# Nanobody replacements against stonustoxin subunit beta

The target is stonustoxin subunit beta, possibly a single domain of it: MEVIEDQSHPDHPERFDSWVQVLCREGLTGRCYWEVEWRGAVTIGVTYRGITRRGRGYDSLLGFNNKSWSLKCYDDGYTAFYNDSSTVIPLLPSVSTRVGVYVDRPAGSLSFYTVSPGVGGSSHTLTLIHTFSTTFTQEDLLPGFGLYGPGSSVSLCVL

The starting nanobody, numbered sequentially like the target: QVQLVETGGGLVQAGGSLRLSCVASGGDFSIIAAGWFRQAPGKERDFVAGINITFGITYYQDSVKGRFTISRDNAKNTVYLQMNSLKPEDTAVYYCKARLLPLYNIDTVYDVWGRGTLVTVSS

Predicted structure:
């Protein structure tokens, strides 16, 4: 589970052969929340482990098949993708470079938030970008990331 | 109110080991990330080790790689720092930091610091 900062990637079992995308190895259970720092043009997503890893088709592109969901992040906004559907999210007053991702498997929800400084300096406000509602199967569900622009980067936050 | 309490500090000879614990209490929350920082006299507080709780991914300052191990106990809201092969330059007050998500509302996450625990490594 790695920082992705350039367009060249070493071969790895959790990587895709045509798309600049990578998956985290550990499956999500119960209620999970993580934060991602990004810049440029990136995809932040969640997918079943069984997503196709080879080829240039939509069946291997995060959010463009029935095995995955994604938020495409740009300097000027967000677009949420699932299968044949897309939702352009209206431009917020400012675009945050930090996105929170929340999965509640029992409830069947996957939500994306901007993460921005709150009052008092030690709190951070979460503002909802989009929620996907679905019935998750028992298949392992993995975080995933993609890059699609020069100078783009995406990484899991630690503190 | 959420509190982090560090324990396990003390005096140890060079080459020795200590295990620090950081226990989070007070309120309904999930720890989503945690870390250890240290501050030697006259110096700024420096990052030592961190863990992303969701994925178990660990991060270490170069000077402690191979000697220190961060871990957590899922059931106890506790984060540990195992410190081996201690050196006099490891002497510092060690602080736990955590990023918390309240369990019942998803509109704010919080950074919380512990009070610190002193580690002294003698020659």
């Amino acid at each position: 589970m790695e920082v992705i900062e350039d367009q060249s990637h070493p071969d790895h079992p959790e990587r895709f052969d045509s798309w600049v995308q990578v998956l985290c190895r550990e499956g999500l259970t119960g209620r999970c929340y993580w934060e991602v720092e990004w810049r440029g043009a990136v995809t932040i997503g969640v997918t079943y482990r069984g997503i196709t890893r080879r080829g240039r088709g939509y069946d291997s592109l995060l959010g463009f098949n029935n095995k995955s969901w994604s938020l495409k992040c740009y300097d000027d906004g967000y677009t949420a993708f699932y299968n044949d559907s897309s939702t352009v999210i209206p431009l917020l007053p400012s675009v945050s470079t930090r996105v929170g991702v929340y999965v509640d498997r029992p409830a069947g929800s996957l939500s994306f938030y901007t993460v921005s400084p709150g009052v008092g300096g030690s709190s951070h406000t979460l503002t909802l970008i989009h929620t996907f509602s679905t019935t998750f199967t028992q298949e392992d569900l993995l975080p995933g990331f993609g890059l699609y622009g020069p100078g783009s980067s995406v990484s899991l936050c630690v503190l | 109110q959420v509190q982090l309490v560090e324990t396990g500090g003390g005096l140890v000879q060079a080459g020795g080991s200590l295990r620090l614990s950081c226990v989070a209490s007070g309120g309904d929350f999930s720890i989503i990330a945690a870390g250890w920082f240290r501050q030697a006299p006259g110096k700024e507080r420096d990052f030592v080790a961190g863990i992303n709780i969701t994925f178990g991914i660990t991060y270490y300052q170069d000077s402690v790689k191979g000697r220190f191990t961060i871990s957590r106990d899922n059931a106890k809201n506790t984060v540990y720092l195992q410190m081996n092969s201690l050196k006099p330059e490891d002497t510092a007050v060690y602080y736990c930091k955590a990023r918390l998500l309240p369990l019942y509302n998803i509109d704010t996450v919080y950074d919380v610091w512990g009070r610190g625990t002193l580690v002294t490594v003698s020659s």

All structures and changes in binding described here are predictions, and none is a measurement.

## Step 1: Ile32Met

Ile32Met in CDR1 is expected to hurt. The isoleucine rests against target Tyr33, whereas the methionine variant cannot be placed reliably. A compact, branched side chain may suit this spot better than a flexible one. The starting design remains the template.

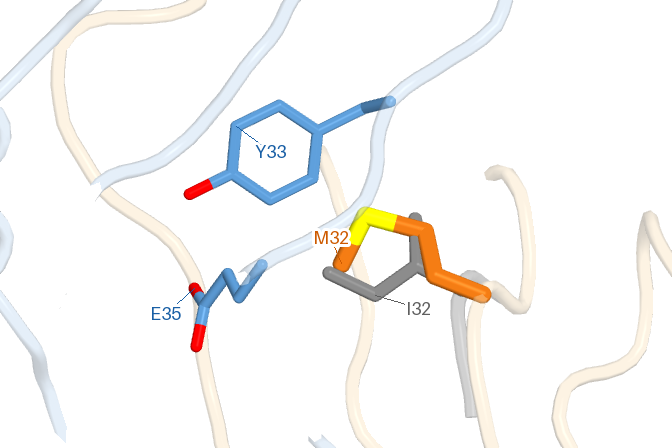
Ile32Met near target Tyr33 and Glu35, with the old side chain gray, the new one orange and target residues blue. Each close-up shows one of several predicted models, with close polar atoms joined by dashes; only those that persist from model to model count as bonds in the text.

## Step 2: Thr54Val and Tyr110Leu

With Thr54Val and Tyr110Leu, predicted binding is stronger, and this becomes the template. In CDR2, Thr54 touches target Cys32 and hydrogen-bonds to the target's Tyr33 backbone; valine only grazes target Leu28 and Tyr33. In CDR3, leucine keeps tyrosine's contact with target Ser123, and binder Asp111 now leans on target Ser122. The contacts do not clearly explain the gain, and neither replacement can be credited alone.

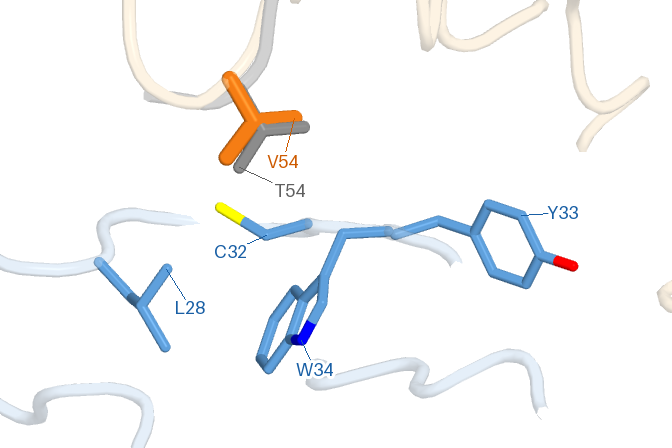
Thr54Val with target Leu28, Cys32, Tyr33 and Trp34.

## Step 3: Arg99Gln

Arg99Gln in CDR3 is inferior by the score and is dropped. Although close to the positive target Arg98, the arginine forms a salt bridge with target Glu35 and both touches and hydrogen-bonds to target His124. Glutamine only meets target Leu159, and binder Asn52, Val109 and Leu110 lose contacts too. Arginine's reach and charge probably help seat the loop.

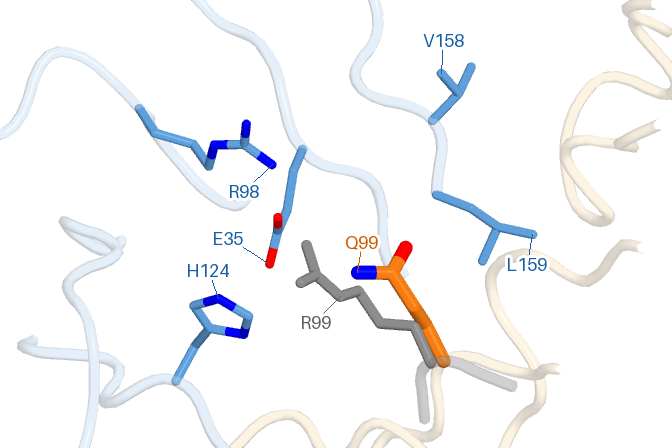
Arg99Gln with target Glu35, Arg98, His124 and Leu159.

## Step 4: Ala34Val, Arg99Trp and Asp107Phe

Ala34Val, Arg99Trp and Asp107Phe together are expected to reduce affinity greatly, so the template stays. Originally, Ala34 brushes target Leu159, Arg99 pairs with target Glu35, and Asp107 makes a backbone hydrogen bond with target Leu126. The variant has no dependable binding position. Added bulk and lost charge are both plausible causes.

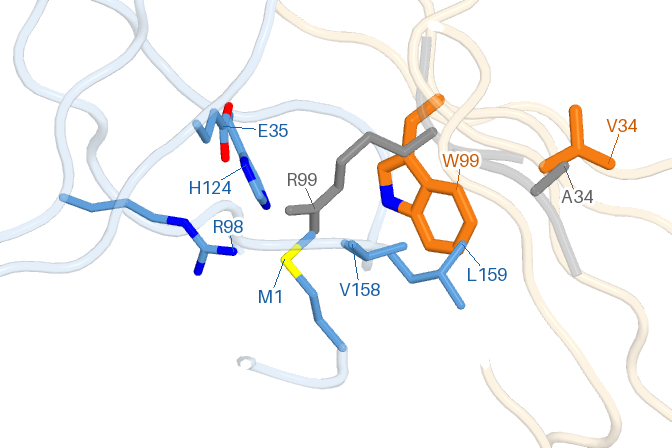
Arg99Trp and Ala34Val with target Glu35, Arg98, His124 and Leu159.

## Step 5: Ala34Ser and Phe55Thr

Predicted binding is weaker with Ala34Ser and Phe55Thr, and neither is kept. Like alanine, serine makes only glancing contact, here with target Val158 and Leu159. Phe55 in CDR2 sits among target Trp34, Pro143 and Leu156, while threonine reaches just Cys24 and Leu156. Binder Asn52, Ile57 and Tyr59 gain contacts with that leucine, apparently too little to make up for the missing ring.

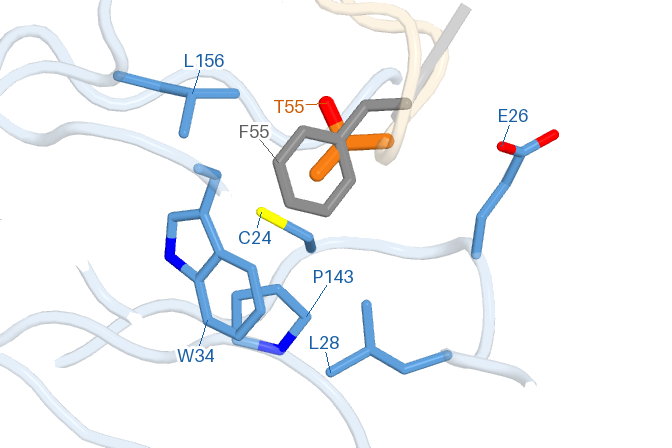
Phe55Thr with target Cys24, Trp34, Pro143 and Leu156.

## Step 6: Ile106Val

Ile106Val in CDR3 is expected to hurt and is discarded. Both side chains lie against target Tyr102 and Tyr113, but binder Val109 loses its packing with target His124. Isoleucine's extra carbon may fill the space beside the tyrosines better.

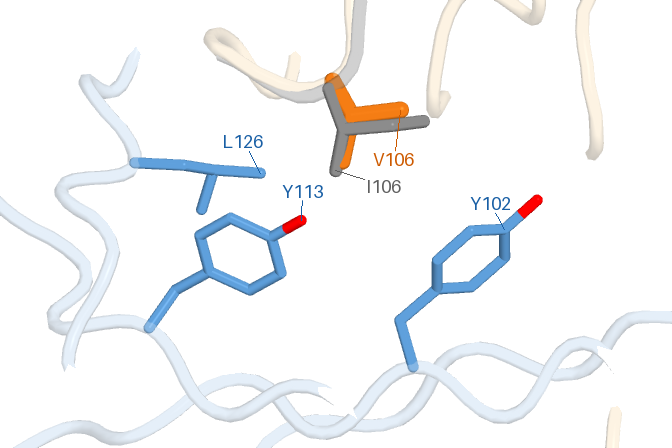
Ile106Val with target Tyr102, Tyr113 and Leu126.

## Step 7: Tyr59Asp

Tyr59Asp in CDR2 is expected to enhance affinity and enters the template. Aspartate touches target Val158, as tyrosine does. Binder Ile57 gains contact with target Leu156, while Val109 and Asp111 lose their packing with target His124 and Ser122, respectively. With no new salt bridge, the reason for the gain is unclear.

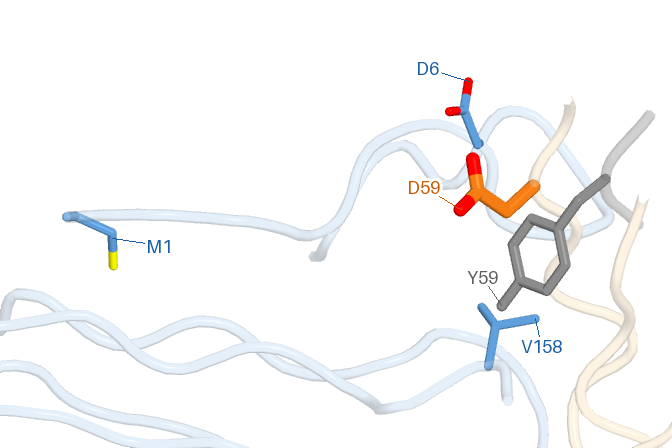
Tyr59Asp with target Met1, Asp6 and Val158.

## Step 8: Gly56Arg and Arg99Ile

The combination of Gly56Arg and Arg99Ile is far inferior by the score and is set aside. Position 56 has no stable target contact either way. Isoleucine at 99 touches target Leu159 but gives up arginine's bonds to target Glu35 and His124, echoing the glutamine result. Binder Ile57 and Asp59 also lose contacts, while Asn52 gains one with target Val158. Removing the glycine may additionally strain CDR2.

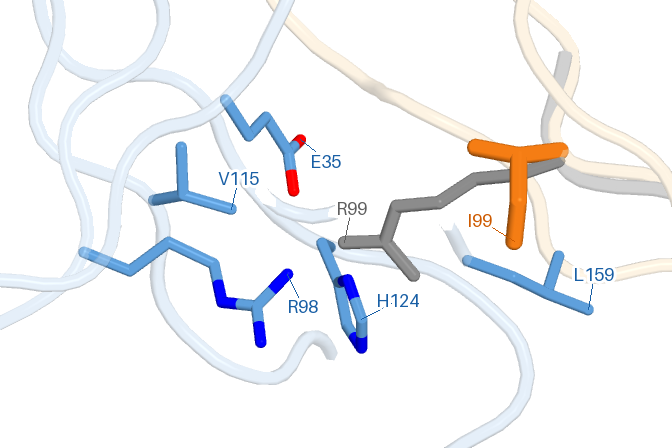
Arg99Ile with target Glu35, Arg98, His124 and Leu159.

## Step 9: Ser30Ile, Ala33Val and Asp59Tyr

Ser30Ile, Ala33Val and Asp59Tyr are jointly expected to help, giving a new template. In CDR1, Ser30 has no lasting contact, but isoleucine nestles against target Arg31, Cys32, Tyr33 and Tyr102. Valine at 33 adds target Val158 to alanine's contact with Leu159. The restored Tyr59 keeps target Val158, reaches Met1 and hydrogen-bonds to the Leu159 backbone.

Binder Asp28 also gains a salt bridge with target Arg31, and Val54 meets target Trp34, though Phe55, Ile57 and Leu101 each give up some packing. Broader hydrophobic coverage is a likely explanation. Since aspartate is favored at 59 in step 7, the tyrosine need not be contributing to the gain.

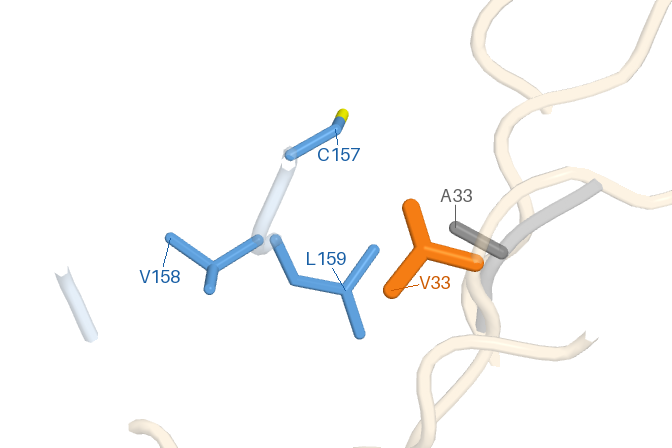
Ala33Val with target Cys157, Val158 and Leu159.

## Step 10: Asp28Thr

Asp28Thr leaves predicted binding about the same, and the template is unchanged. The salt bridge to target Arg31 gives way to a faint touch. That charge pair seems to add little, perhaps because water competes for both partners.

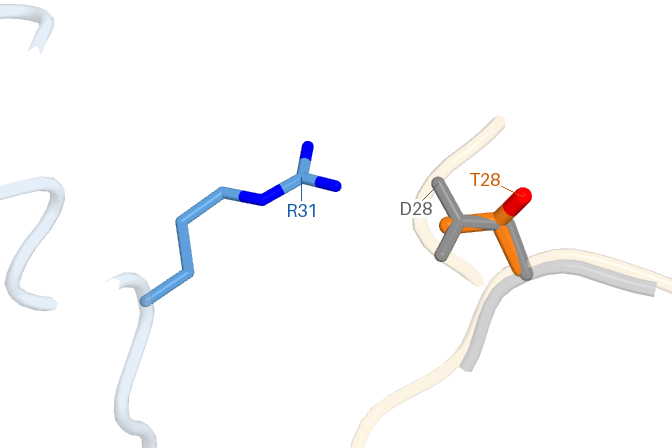
Asp28Thr with target Arg31.

## Step 11: Asp107Asn

Asp107Asn is expected to make little difference and is not adopted. Both residues make the same backbone hydrogen bond with target Leu126, an interaction that needs no side-chain charge.

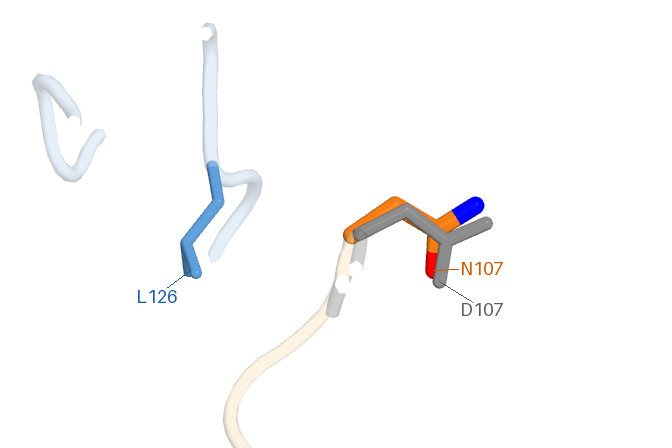
Asp107Asn with target Leu126.

## Step 12: Val33Arg, Asn52Asp and Asp107Glu

Val33Arg, Asn52Asp and Asp107Glu are expected to reduce affinity as a set, so the template holds. Arginine keeps valine's contacts with target Val158 and Leu159, adds a salt bridge with Glu35, and touches Cys157 while bonding to its backbone. Aspartate at 52 loses asparagine's hydrogen bond to target Cys157. Glutamate preserves the backbone bond to target Leu126. The cost of placing charges beside hydrophobic residues may outweigh the new bonds.

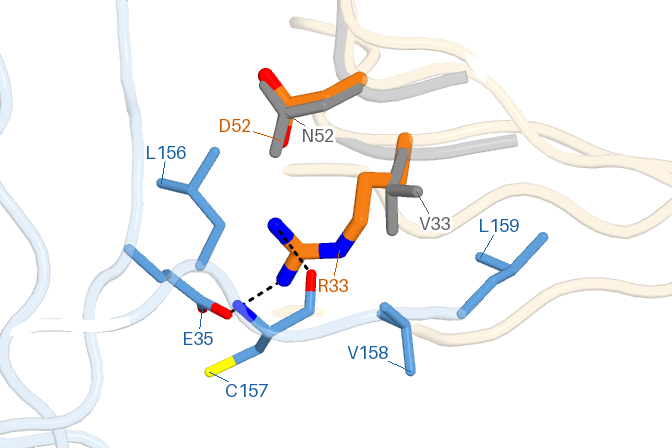
Val33Arg and Asn52Asp with target Glu35, Cys157, Val158 and Leu159.

## Step 13: Phe55Val

Phe55Val weakens predicted binding and is rejected. Phenylalanine spans target Cys24, Trp34, Pro143, Phe145 and Leu156; valine retains only Cys24 and Leu156. Binder Asn52 also loses its bond to target Cys157. Like threonine, valine appears too small for this hydrophobic pocket.

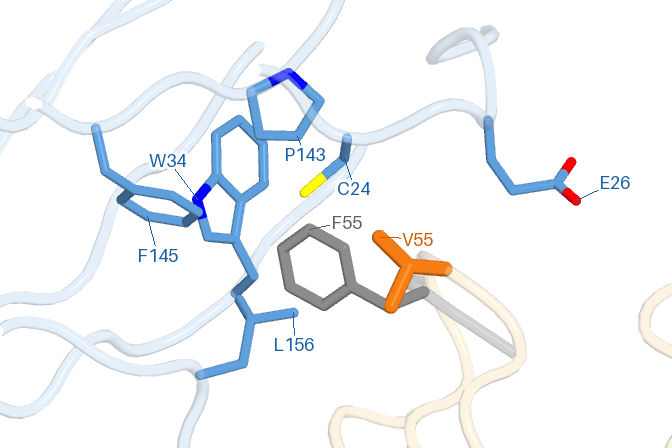
Phe55Val with target Cys24, Trp34, Pro143, Phe145 and Leu156.

## Step 14: Phe55Trp, Leu103Ile and Val109Thr

Phe55Trp, Leu103Ile and Val109Thr come out roughly level by the score and are not carried forward. Tryptophan keeps phenylalanine's partners and adds target Leu23 and Gly144. Position 103 trades target Tyr102 for Arg31. Threonine keeps valine's backbone bond to target His124 but loses its packing against Tyr33, His124 and Leu126. Binder Arg72 gains a salt bridge with target Glu26, while Leu110 and Asp111 lose contacts. Gains around CDR2 may offset losses along CDR3.

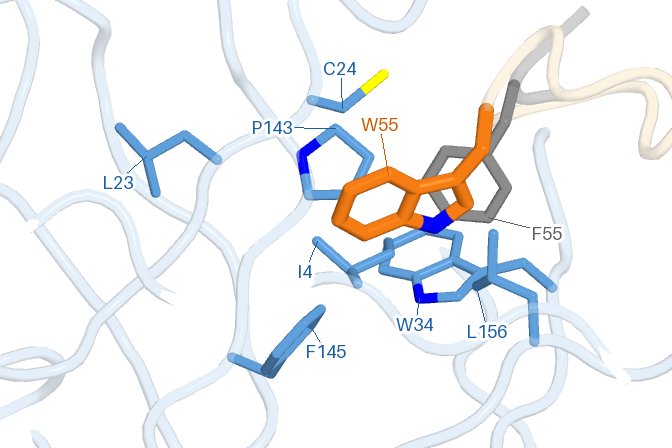
Phe55Trp with target Leu23, Cys24, Trp34, Pro143, Phe145 and Leu156.

## Step 15: Gly50Val, Phe55Tyr and Leu101Tyr

With Gly50Val, Phe55Tyr and Leu101Tyr, predicted binding is much weaker, and all are dropped. Valine presses against target Val158 and Leu159, where glycine just skims the latter. Tyr55 hydrogen-bonds to target Trp34 but loses Phe145. Tyr101 adds target Tyr102 and Leu126 to leucine's contact with Tyr33, while binder Ile106 loses target Tyr102 and Tyr113. Crowding in CDR3 or a buried hydroxyl at 55 could be responsible, but no replacement is isolated.

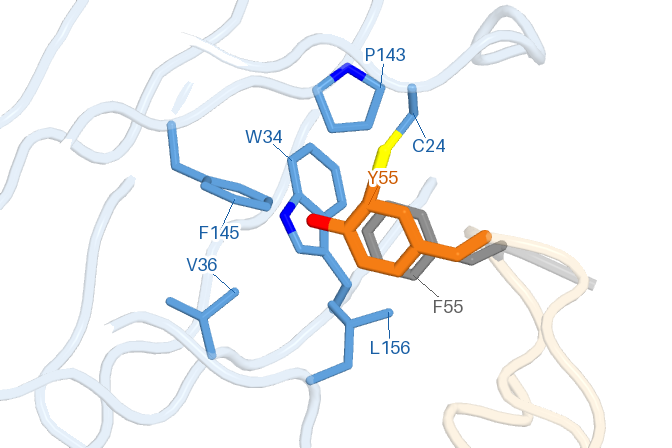
Phe55Tyr with target Cys24, Trp34, Pro143, Phe145 and Leu156.

## Step 16: Thr58Pro

Thr58Pro in CDR2 is expected neither to help nor to hurt appreciably, and the template stands. Neither residue steadily touches the target. Binder Asn52 loses its bond to target Cys157, seemingly at little cost.

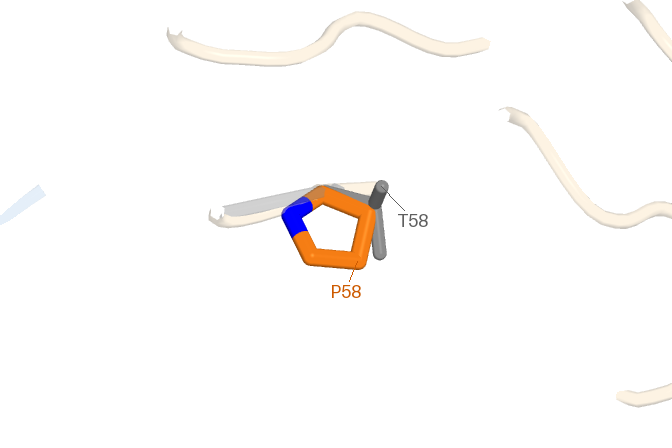
Thr58Pro, with no target residue close enough to be drawn.

## Step 17: Asp28Thr and Asn52Val

Predicted affinity hardly moves with Asp28Thr and Asn52Val, which are not kept. Threonine again gives up the salt bridge to target Arg31. Valine exchanges the hydrogen bond to target Cys157 for light contact with Cys157 and Val158, and binder Leu101 regains target Tyr102. Both polar links look dispensable.

## The resulting design

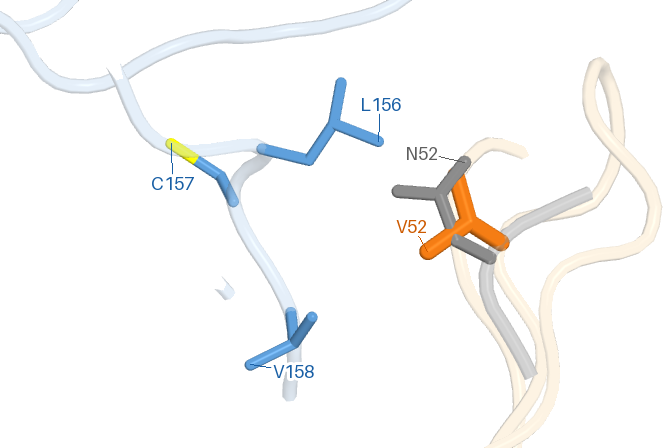
Asn52Val with target Leu156, Cys157 and Val158.

The best design overall is the step 9 template, carrying Ser30Ile, Ala33Val, Thr54Val and Tyr110Leu, with Tyr59 restored. Its modelled interface is confident, and its predicted binding is much stronger than the starting nanobody's.

Final sequence: QVQLVETGGGLVQAGGSLRLSCVASGGDFIIIVAGWFRQAPGKERDFVAGINIVFGITYYQDSVKGRFTISRDNAKNTVYLQMNSLKPEDTAVYYCKARLLPLYNIDTVLDVWGRGTLVTVSS

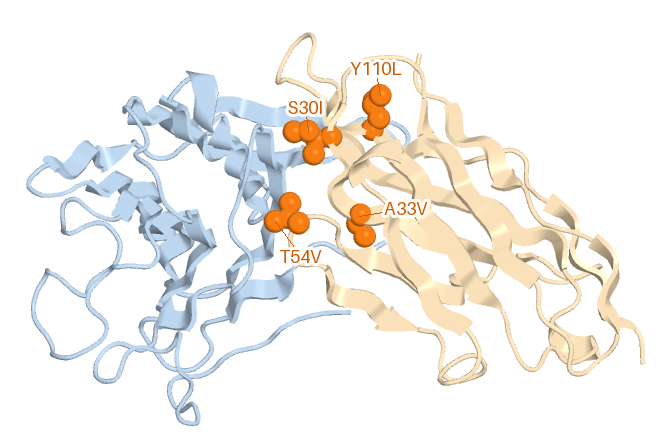
The final complex, with the target pale blue, the binder pale orange and side chains that differ from the start as orange spheres.

## What this target wants from a binder

The predictions favor hydrophobic side chains of the right size. Binder position 55 wants a large ring in the pocket around target Trp34, Pro143 and Phe145: phenylalanine fits, and tryptophan may. Ile30, Ile32, Leu101 and Val109 cover target Tyr33, and Ile106 suits target Tyr102 and Tyr113. Val33 and Tyr59 meet the target's Val158 and Leu159, although position 59 also accepts aspartate.

Backbone hydrogen bonds from binder positions 107, 109 and 111 hold CDR3 along target residues 122 to 126. Arg99 is worth keeping, since every variant replacing it is predicted to bind more weakly. In the final model, however, it touches target Cys157 and lacks the Glu35 salt bridge, so that bridge may not be its whole role.

The charges at binder positions 28 and 107 and the hydrogen bond from 52 appear optional. The predictions argue against shrinking 55 or 106, putting methionine at 32, and combining several bulky or charged replacements within the interface, even when they add contacts.